# Shaping a nanobody against TON_1344

The starting design is a 118-residue nanobody modelled against a mostly helical surface of the UPF0200 protein TON_1344 from Thermococcus onnurineus. However plausible, the structures and binding effects described here are computed, not measured.

Target sequence: MIIIVTGMPGSGKSKIVKEFEKRGVPSVSMGDVVREETAKRGLELTKENVAKVSIRLRQELGQNAVAKLAVEKVRELLRKNKVVVIDGVRSLDEVGTFRSAFPGEEIIIVAVHTPPHMRFERLKARGRHDDPQSWEDFEERDWKELKFGIGNVIAMADYMIVNDCPKEEYERRVQELVEKILAEH

Starting nanobody: QVQLQESGGGLVQAGGSLRLSCTTSGFTLSDALLSWFRQAPGEEREFVGRIIGYSGTARYADSVKGRFTISRDNAKNTFYLQMNSLKTEDTAVYYCAAEIYGDIGEYWGQGTQVTVSS

Predicted structure:
Amino acid sequence: MIIIVTGMPGSGKSKIVKEFEKRGVPSVSMGDVVREETAKRGLELTKENVAKVSIRLRQELGQNAVAKLAVEKVRELLRKNKVVVIDGVRSLDEVGTFRSAFPGEEIIIVAVHTPPHMRFERLKARGRHDDPQSWEDFEERDWKELKFGIGNVIAMADYMIVNDCPKEEYERRVQELVEKILAEH
Amino acid sequence: QVQLQESGGGLVQAGGSLRLSCTTSGFTLSDALLSWFRQAPGEEREFVGRIIGYSGTARYADSVKGRFTISRDNAKNTFYLQMNSLKTEDTAVYYCAAEIYGDIGEYWGQGTQVTVSS
């Protein structure tokens, strides 16, 4: 079984991935695939180089380039595990790549929704170098995520969790969701 | 077919104003992220400003903030760069560009020359 975890930046999807990991479910990060490819090309793992490699991969292999590279990592994990999580899927083309590569596997999409203003405040409070510092910057970054098709993946989710509440309540909702998914599948 | 074409470039004195137009076809402005870039001789292409088509939210490079304004007219499929308080450092070829929802490509105009004389 493959579980795809998706959500807009700042939505809190990492808590879902961590909860699966606590239960012994391994994960593949689409971002880690790009970082590994960056290193493979002999480049330093800077944000600039990773972004350049991400664009170049799509020019070379199409919109689903990162998913095509991730298939080998997912296949390796499925040899030893019944369930694998994929974090950071951004388009239905990428979902289709995993369906084509693993025709015998059930694919479950889990989405996180958080209102845009809440996501902005969380990212601003986090204050990483690459986090948005203004609403204008935040809205542009959201637009670029939507351009890639993440809105379509979220809309086609089998499970949806809303993160519009205090951290402790969200963590409880995540635990219940993960338990439900693993019990039903 | 997606097409973009700049117009309105020319020679202007420092302190003056100029308005560039980008006429578009093959997409709806509300579906796009609309940008202006510039390139001076011997330099790399530089970001000037960007507007989100559906919201009208705009962002500018620090070098042009408060002097340049991007706007759009959906009925004419045209977006604009209003350049005020021009400096000789603003001399460049100006390009309009678009990124469109559901399209992996970036689309560019041919460029228009802006020359600011002292």
């Amino acid at each position: 079984m493959i579980i795809i975890v998706t959500g807009m930046p700042g939505s809190g999807k990492s808590k879902i991935v961590k909860e699966f990991e606590k239960r012994g479910v391994p994960s593949v990060s689409m971002g880690d695939v790009v970082r590994e490819e960056t290193a493979k090309r002999g480049l330093e793992l800077t944000k600039e180089n990773v972004a350049k490699v991400s664009i170049r991969l799509r020019q070379e292999l199409g919109q689903n380039a990162v998913a095509k590279l991730a298939v080998e990592k997912v296949r390796e994990l499925l040899r030893k595990n019944k369930v694998v999580v994929i974090d950071g899927v951004r388009s239905l083309d990428e979902v289709g790549t995993f369906r084509s590569a693993f025709p015998g596997e059930e694919i479950i999409i889990v989405a996180v929704h958080t209102p845009p203003h809440m996501r902005f405040e969380r990212l601003k409070a986090r204050g990483r170098h690459d986090d948005p510092q203004s609403w204008e910057d935040f809205e542009e970054r959201d637009w670029k995520e939507l351009k890639f098709g993440i809105g379509n993946v979220i809309a086609m989710a089998d499970y949806m969790i809303v993160n519009d509440c205090p951290k402790e309540e969200y963590e409880r909702r995540v635990q219940e969701l993960v338990e439900k998914i693993l019990a039903e599948h | 077919q997606v097409q973009l074409q700049e117009s309105g470039g020319g020679l202007v004195q420092a302190g003056g104003s100029l308005r560039l137009s980008c006429t578009t076809s093959g997409f709806t402005l509300s579906d796009a992220l609309l940008s202006w870039f510039r390139q001076a001789p011997g330099e790399e292409r530089e970001f000037v400003g960007r507007i989100i088509g559906y919201s009208g939210t705009a962002r500018y490079a620090d070098s042009v903030k408060g002097r340049f304004t991007i706007s759009r007219d959906n009925a004419k499929n045209t977006f604009y760069l209003q350049m005020n308080s021009l400096k000789t450092e603003d001399t460049a070829v100006y390009y309009c560009a678009a990124e469109i929802y559901g399209d992996i490509g970036e689309y560019w105009g041919q460029g228009t020359q802006v020359t600011v004389s002292s």

Numbering runs sequentially along each chain and follows no antibody scheme. The binder's CDR2 loop faces an acidic stretch of the target, made of E136, D137, E139 and E140. L33 in CDR1 rests against target E140, W143 and K144, while CDR3 reaches target W143, L146, K147, R58 and Q63. This design is the first running best.

## 1. D103->S

Binder D103, in CDR3, only grazes target K147. What is D103->S likely to do to binding?

Likely nothing, so the running best stays. Serine also just brushes K147. The backbone of binder I104 gains a hydrogen bond to that lysine, while CDR2 loses some packing. The negative charge at 103 seems dispensable.

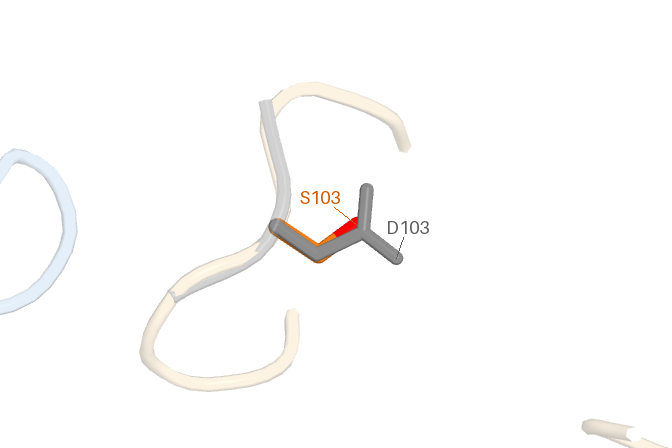
Close-up of D103->S, with the old side chain gray and the new one orange; target residues, blue in other close-ups, are too distant to be drawn. Here and below, any dashes link polar atoms that lie close in one sampled model; a bond that most other predictions lack is treated as absent in the text.

## 2. R59->H

Binder R59, in CDR2, lies against target D137 and forms a salt bridge with E140. Does R59->H damage the interface?

Yes, binding likely suffers, and arginine stays. Histidine makes a hydrogen bond to E140 but loses the salt bridge and the D137 contact. This acidic patch probably prefers a long, positive side chain.

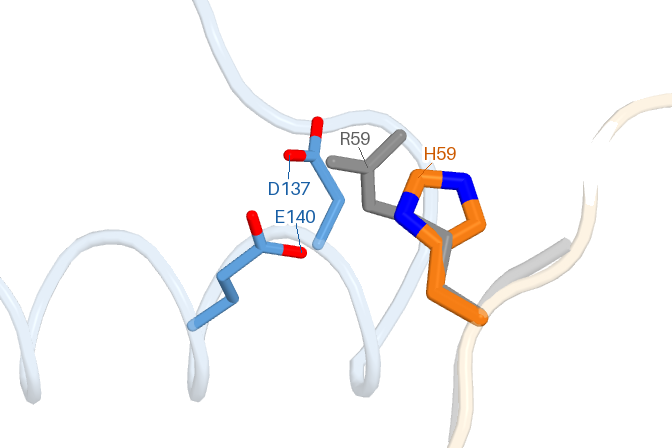
R59->H beside target D137 and E140.

## 3. I104->W

Binder I104, in CDR3, touches target R58 and Q63. Is I104->W bad news for binding?

Yes, it is predicted to be, and it is dropped. Tryptophan keeps both contacts and adds a backbone hydrogen bond to target Q59, so its contacts do not explain the decline. Its bulk may be awkward here.

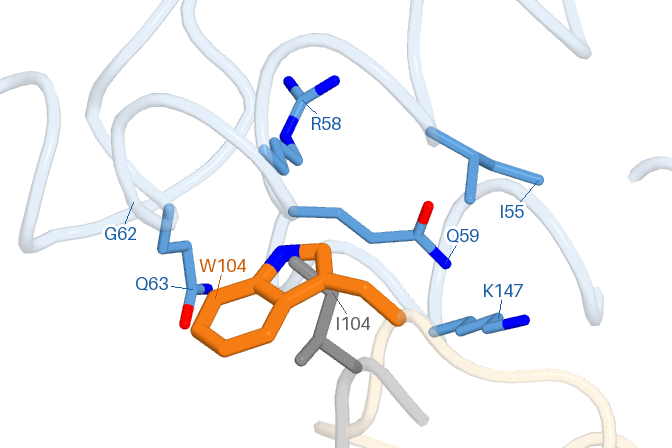
I104->W among target residues including R58, Q59 and Q63.

## 4. G102->L

Binder G102, in CDR3, has only faint contact with target K147. What is G102->L likely to do to binding?

Likely enhance it, and this design becomes the running best. L102 forms a backbone-to-backbone hydrogen bond with K147. Since that bond uses no side-chain atoms, leucine may help by restricting a loop that glycine leaves flexible.

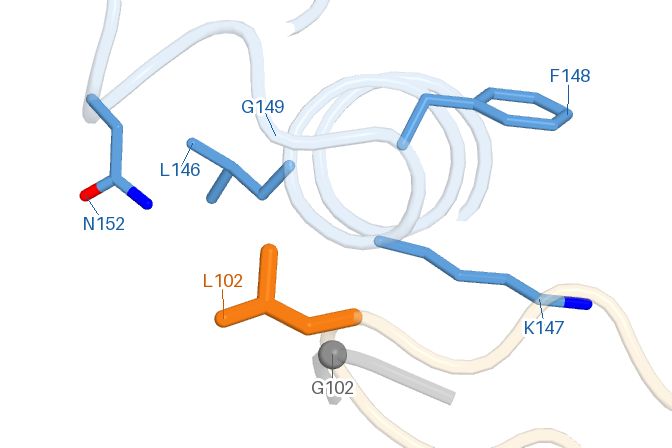
G102->L with target L146, K147, F148, G149 and N152.

## 5. I104->D

In the running best, binder I104 leans against target Q63. Does I104->D harm the interface?

Yes, binding likely suffers, so isoleucine remains. Aspartate makes a hydrogen bond to Q63, but binder R50 and I52 lose packing against target E140 and W143, respectively. The new bond may not repay the cost of drawing a charge partly out of water.

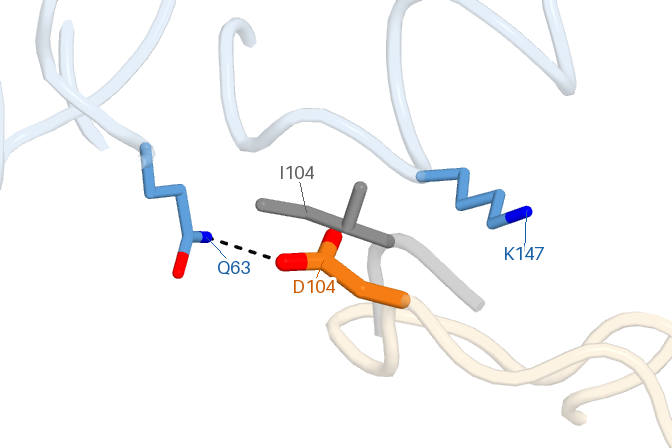
I104->D near target Q63 and K147.

## 6. L33->W

Binder L33, in CDR1, now sits against target E140 and W143. Is L33->W bad news for binding?

Yes, the prediction is far worse, and the substitution is discarded. The binder can no longer be placed on the target with confidence, so there are no new contacts to interpret. The large ring probably does not fit where leucine does.

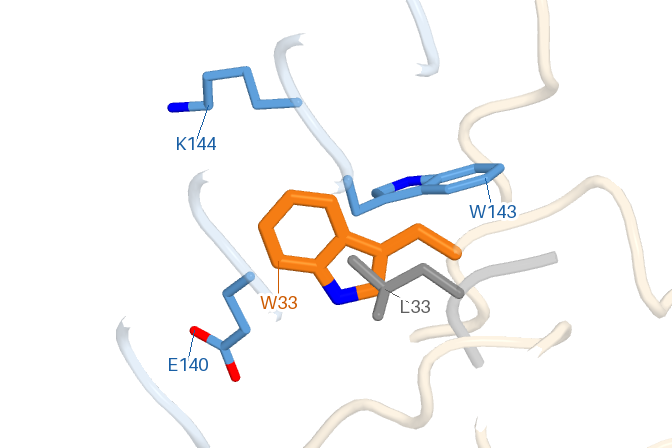
L33->W with target E140, W143 and K144.

## 7. T57->E

Binder T57, in CDR2, contacts target E136 and E139 and forms a hydrogen bond with the latter. What is T57->E likely to do to binding?

Likely diminish it greatly, so threonine stays. No reliable binding arrangement emerges. A reasonable inference is that the target's glutamates repel the added negative charge.

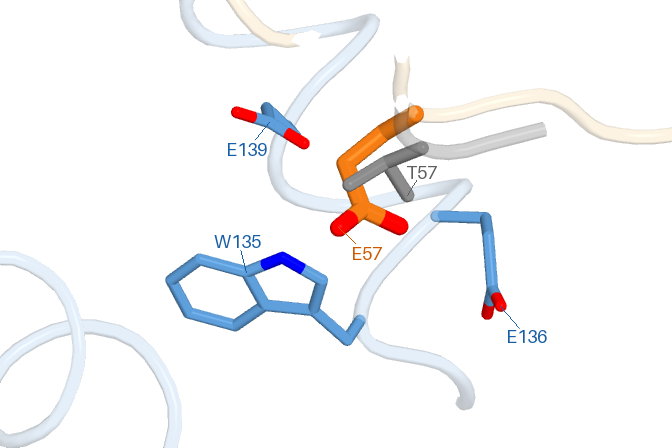
T57->E with target W135, E136 and E139.

## 8. T57->H

Binder T57 still touches target E136 and E139, with its hydrogen bond intact. Does T57->H damage the interface?

No, binding likely holds, though the running best is unchanged. Histidine gives up the E136 contact but preserves both packing and hydrogen bonding with E139. A larger side chain is therefore tolerated, which points to charge as the trouble in step 7.

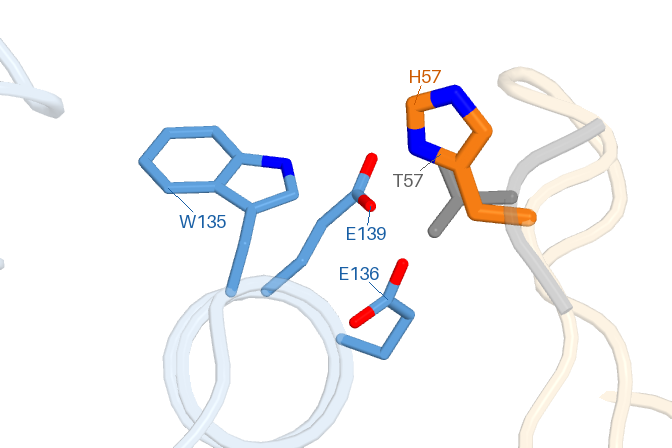
T57->H with target W135, E136 and E139.

## 9. A32->M

Binder A32, in CDR1, scarcely reaches target W143. Is A32->M bad news for binding?

It is predicted to be neither good nor bad, and alanine is retained. Methionine also only skims W143, while binder L33 and R50 lose packing against target E140. The extra length appears to find nothing useful to grip.

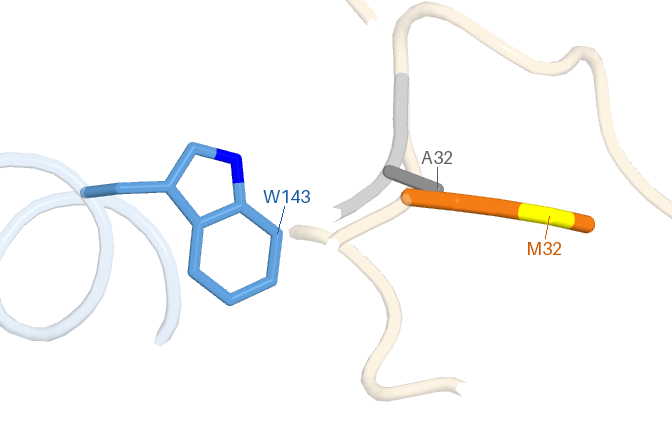
A32->M near target W143.

## 10. Y101->L

Binder Y101, in CDR3, rests against target L146. What is Y101->L likely to do to binding?

Likely enhance it, and L101 joins L102 in the running best. Leucine touches target W143 as well as L146. Elsewhere, binder R59 gains a salt bridge with target D137, and binder R50 is no longer close to the like charge of target K144, although L33 and I52 lose some packing. The smaller side chain may fit this hydrophobic patch better and let the whole binder settle.

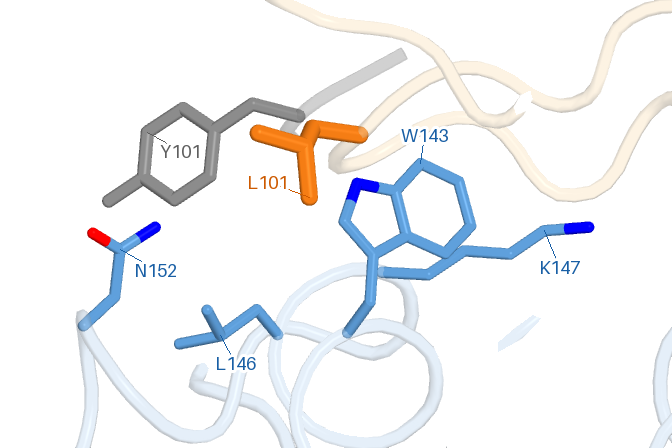
Y101->L with target W143, L146, K147 and N152.

## 11. L33->F

Binder L33 now nestles against target W143. Does L33->F hurt the interface?

Yes, binding likely suffers badly, and leucine stays. Phenylalanine touches target E140 and W143, and some contacts appear elsewhere. However, binder Y54 and T57 lose packing, and binder E99 loses a salt bridge with target K144. Together with step 6, this suggests that an aromatic ring here disturbs the surrounding fit.

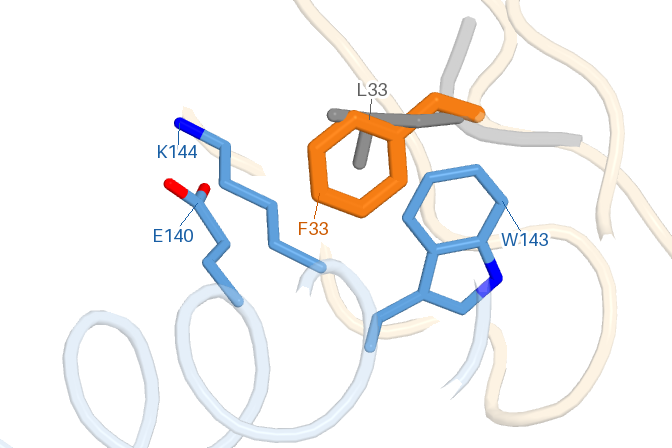
L33->F with target E140, W143 and K144.

## 12. I104->D

With L101 in place, binder I104 still contacts target Q63. Is I104->D bad news in this setting?

Yes, predicted binding declines, and the substitution is again left out. Aspartate forms its hydrogen bond to Q63 and binder L101 gains contact with target K147, but binder T57 loses packing against target E139. The repeated result suggests that negative charge is a poor match for this position.

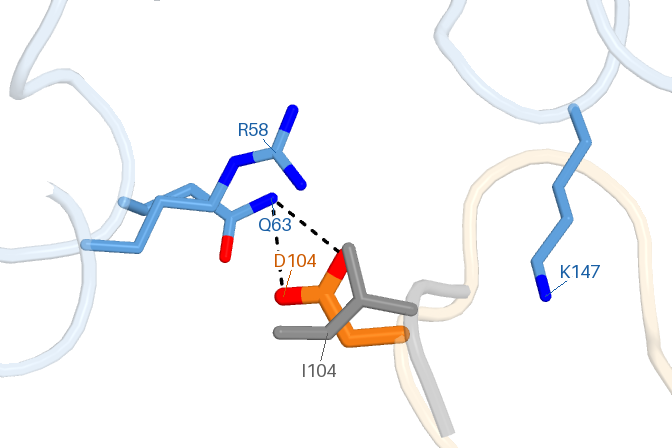
I104->D with target R58, Q63 and K147.

## 13. E99->D

Binder E99, in CDR3, lies along target W143 and K147 and forms salt bridges with K144 and K147. What is E99->D likely to do to binding?

Likely diminish it sharply, so glutamate remains. Aspartate keeps the K147 bridge and makes a backbone hydrogen bond to W143, but loses the packing and the K144 bridge. Contacts gained elsewhere do not compensate. With the charge unchanged, the probable cause is a side chain one carbon too short.

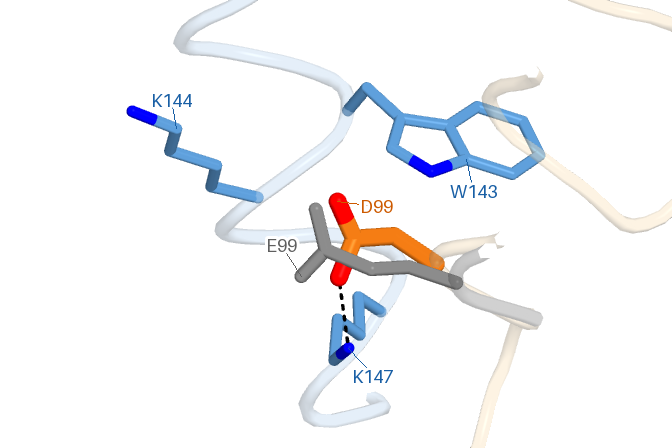
E99->D with target W143, K144 and K147.

## 14. Y54->W

Binder Y54, in CDR2, presses against target W143. Does Y54->W damage the interface?

No, binding likely holds, and the running best keeps tyrosine. Tryptophan only brushes target E139 and W143. Binder R50 gains a hydrogen bond to the backbone of target E136, and binder I104 reaches target R58, which may offset the lost packing.

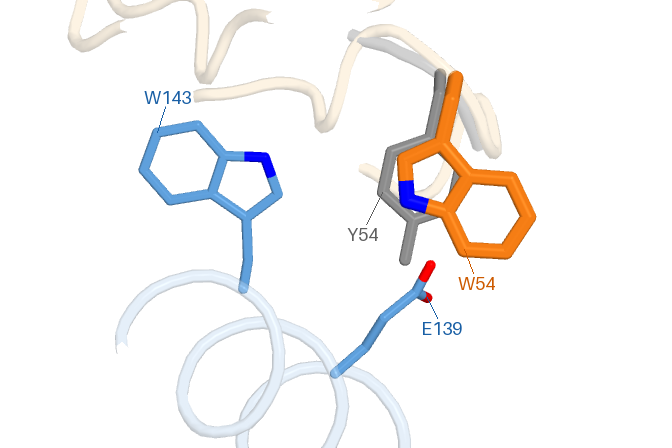
Y54->W beside target E139 and W143.

## 15. D31->N

Binder D31, in CDR1, makes marginal contact with target W143. Is D31->N bad news for binding?

No, the prediction is about level, and the substitution is not carried forward. Asparagine stays just as peripheral. Binder I52, L102 and I104 gain packing, perhaps balanced by the loss of the salt bridge between binder R59 and target D137.

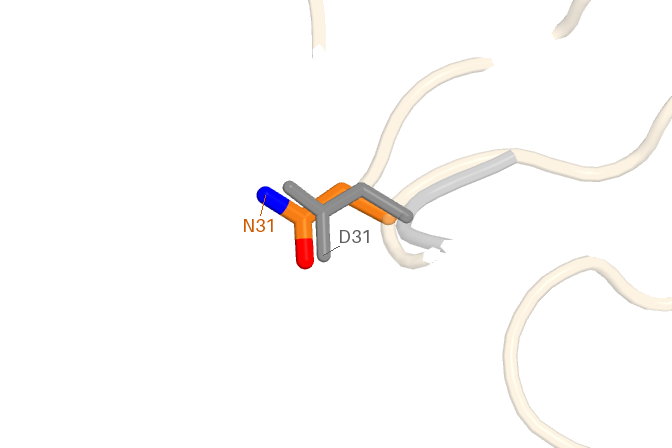
D31->N, with no target residue near enough to be drawn.

## 16. I104->P

Binder I104 continues to lean against target Q63. What is I104->P likely to do to binding?

Likely enhance it slightly, and P104 enters the running best. Proline hardly contacts target Q63 or K147, so contacts do not explain the gain. It may stiffen CDR3 while avoiding the bulk of tryptophan and the charge of aspartate.

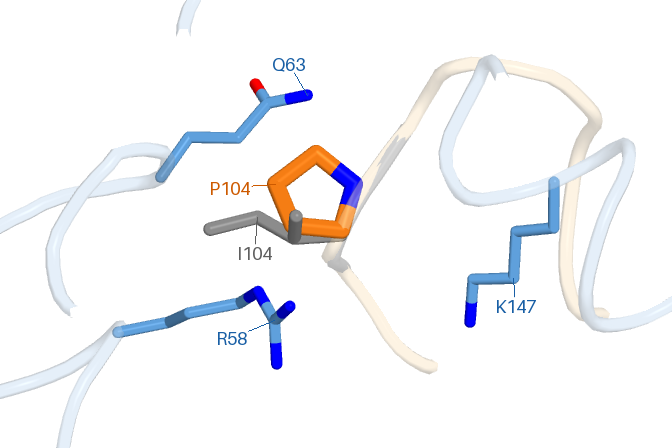
I104->P with target R58, Q63 and K147.

## 17. R50->K

Binder R50, in CDR2, lies against target E140 and forms a salt bridge with it. Does R50->K harm the interface?

No, binding likely holds, and arginine stays in the running best. Lysine reproduces both interactions, suggesting that either long, positive side chain can serve.

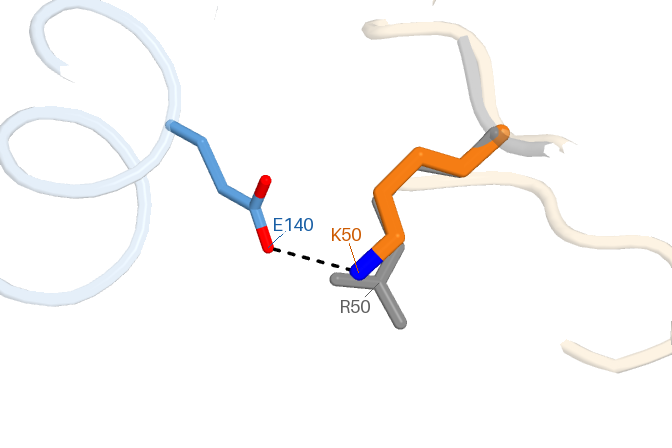
R50->K beside target E140.

## 18. E106->S

Binder E106, in CDR3, is only just within reach of target K147. Is E106->S bad news for binding?

It is expected to be neither good nor bad, so the running best stands. Serine has similarly faint contact with K147. The glutamate's charge probably contributes little from the edge of the site.

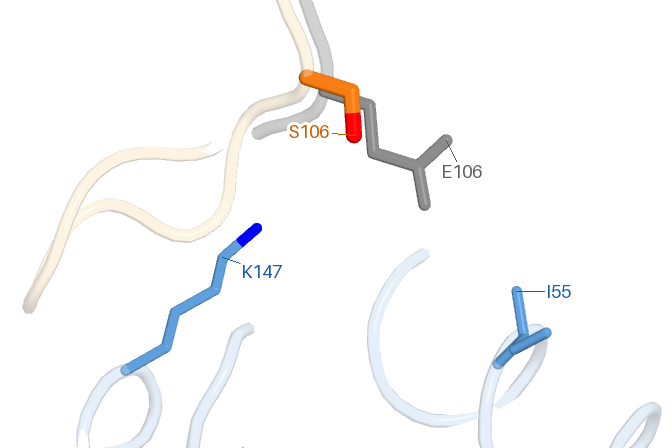
E106->S with target I55 and K147.

## What this target wants

The best design overall carries G102->L, Y101->L and I104->P, all in CDR3. It is predicted to bind far better than the starting design, and its interface is modelled with moderate confidence.

Final nanobody: QVQLQESGGGLVQAGGSLRLSCTTSGFTLSDALLSWFRQAPGEEREFVGRIIGYSGTARYADSVKGRFTISRDNAKNTFYLQMNSLKTEDTAVYYCAAEILLDPGEYWGQGTQVTVSS

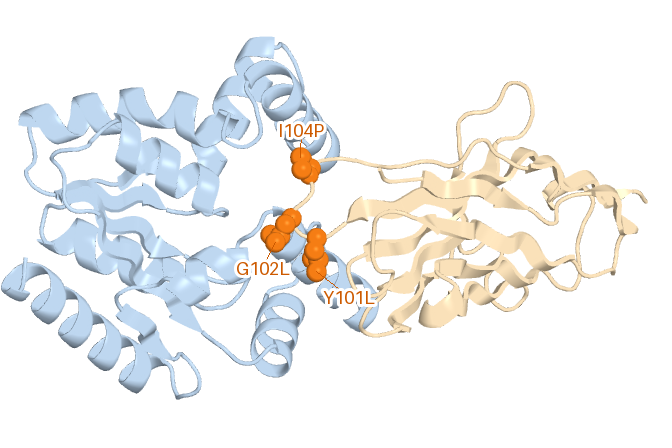
The final complex, with the target pale blue, the binder pale orange and the side chains that differ from the start shown as orange spheres.

The predictions favor positive charges and hydrogen-bond donors opposite the target's acidic stretch. Binder R59 pairs with target D137 and E140, and arginine or lysine at binder position 50 also pairs with E140. Binder S55 and T57 form hydrogen bonds with target E139, and histidine can replace that threonine.

Around target W143 and L146, they favor leucine at binder positions 33 and 101, with I52 and Y54 adding packing. Binder position 99 appears to need the full reach of glutamate to engage target K144 and K147. In the rest of CDR3, they favor L102, whose backbone bonds to target K147, and more modestly P104, both possibly because they steady the loop.

The predictions argue most strongly against large aromatic rings at binder position 33, glutamate at 57 and a shorter acid at 99. They also disfavor histidine at 59 and tryptophan or aspartate at 104. The substitutions tried at the peripheral positions 31, 32, 103 and 106 make little predicted difference.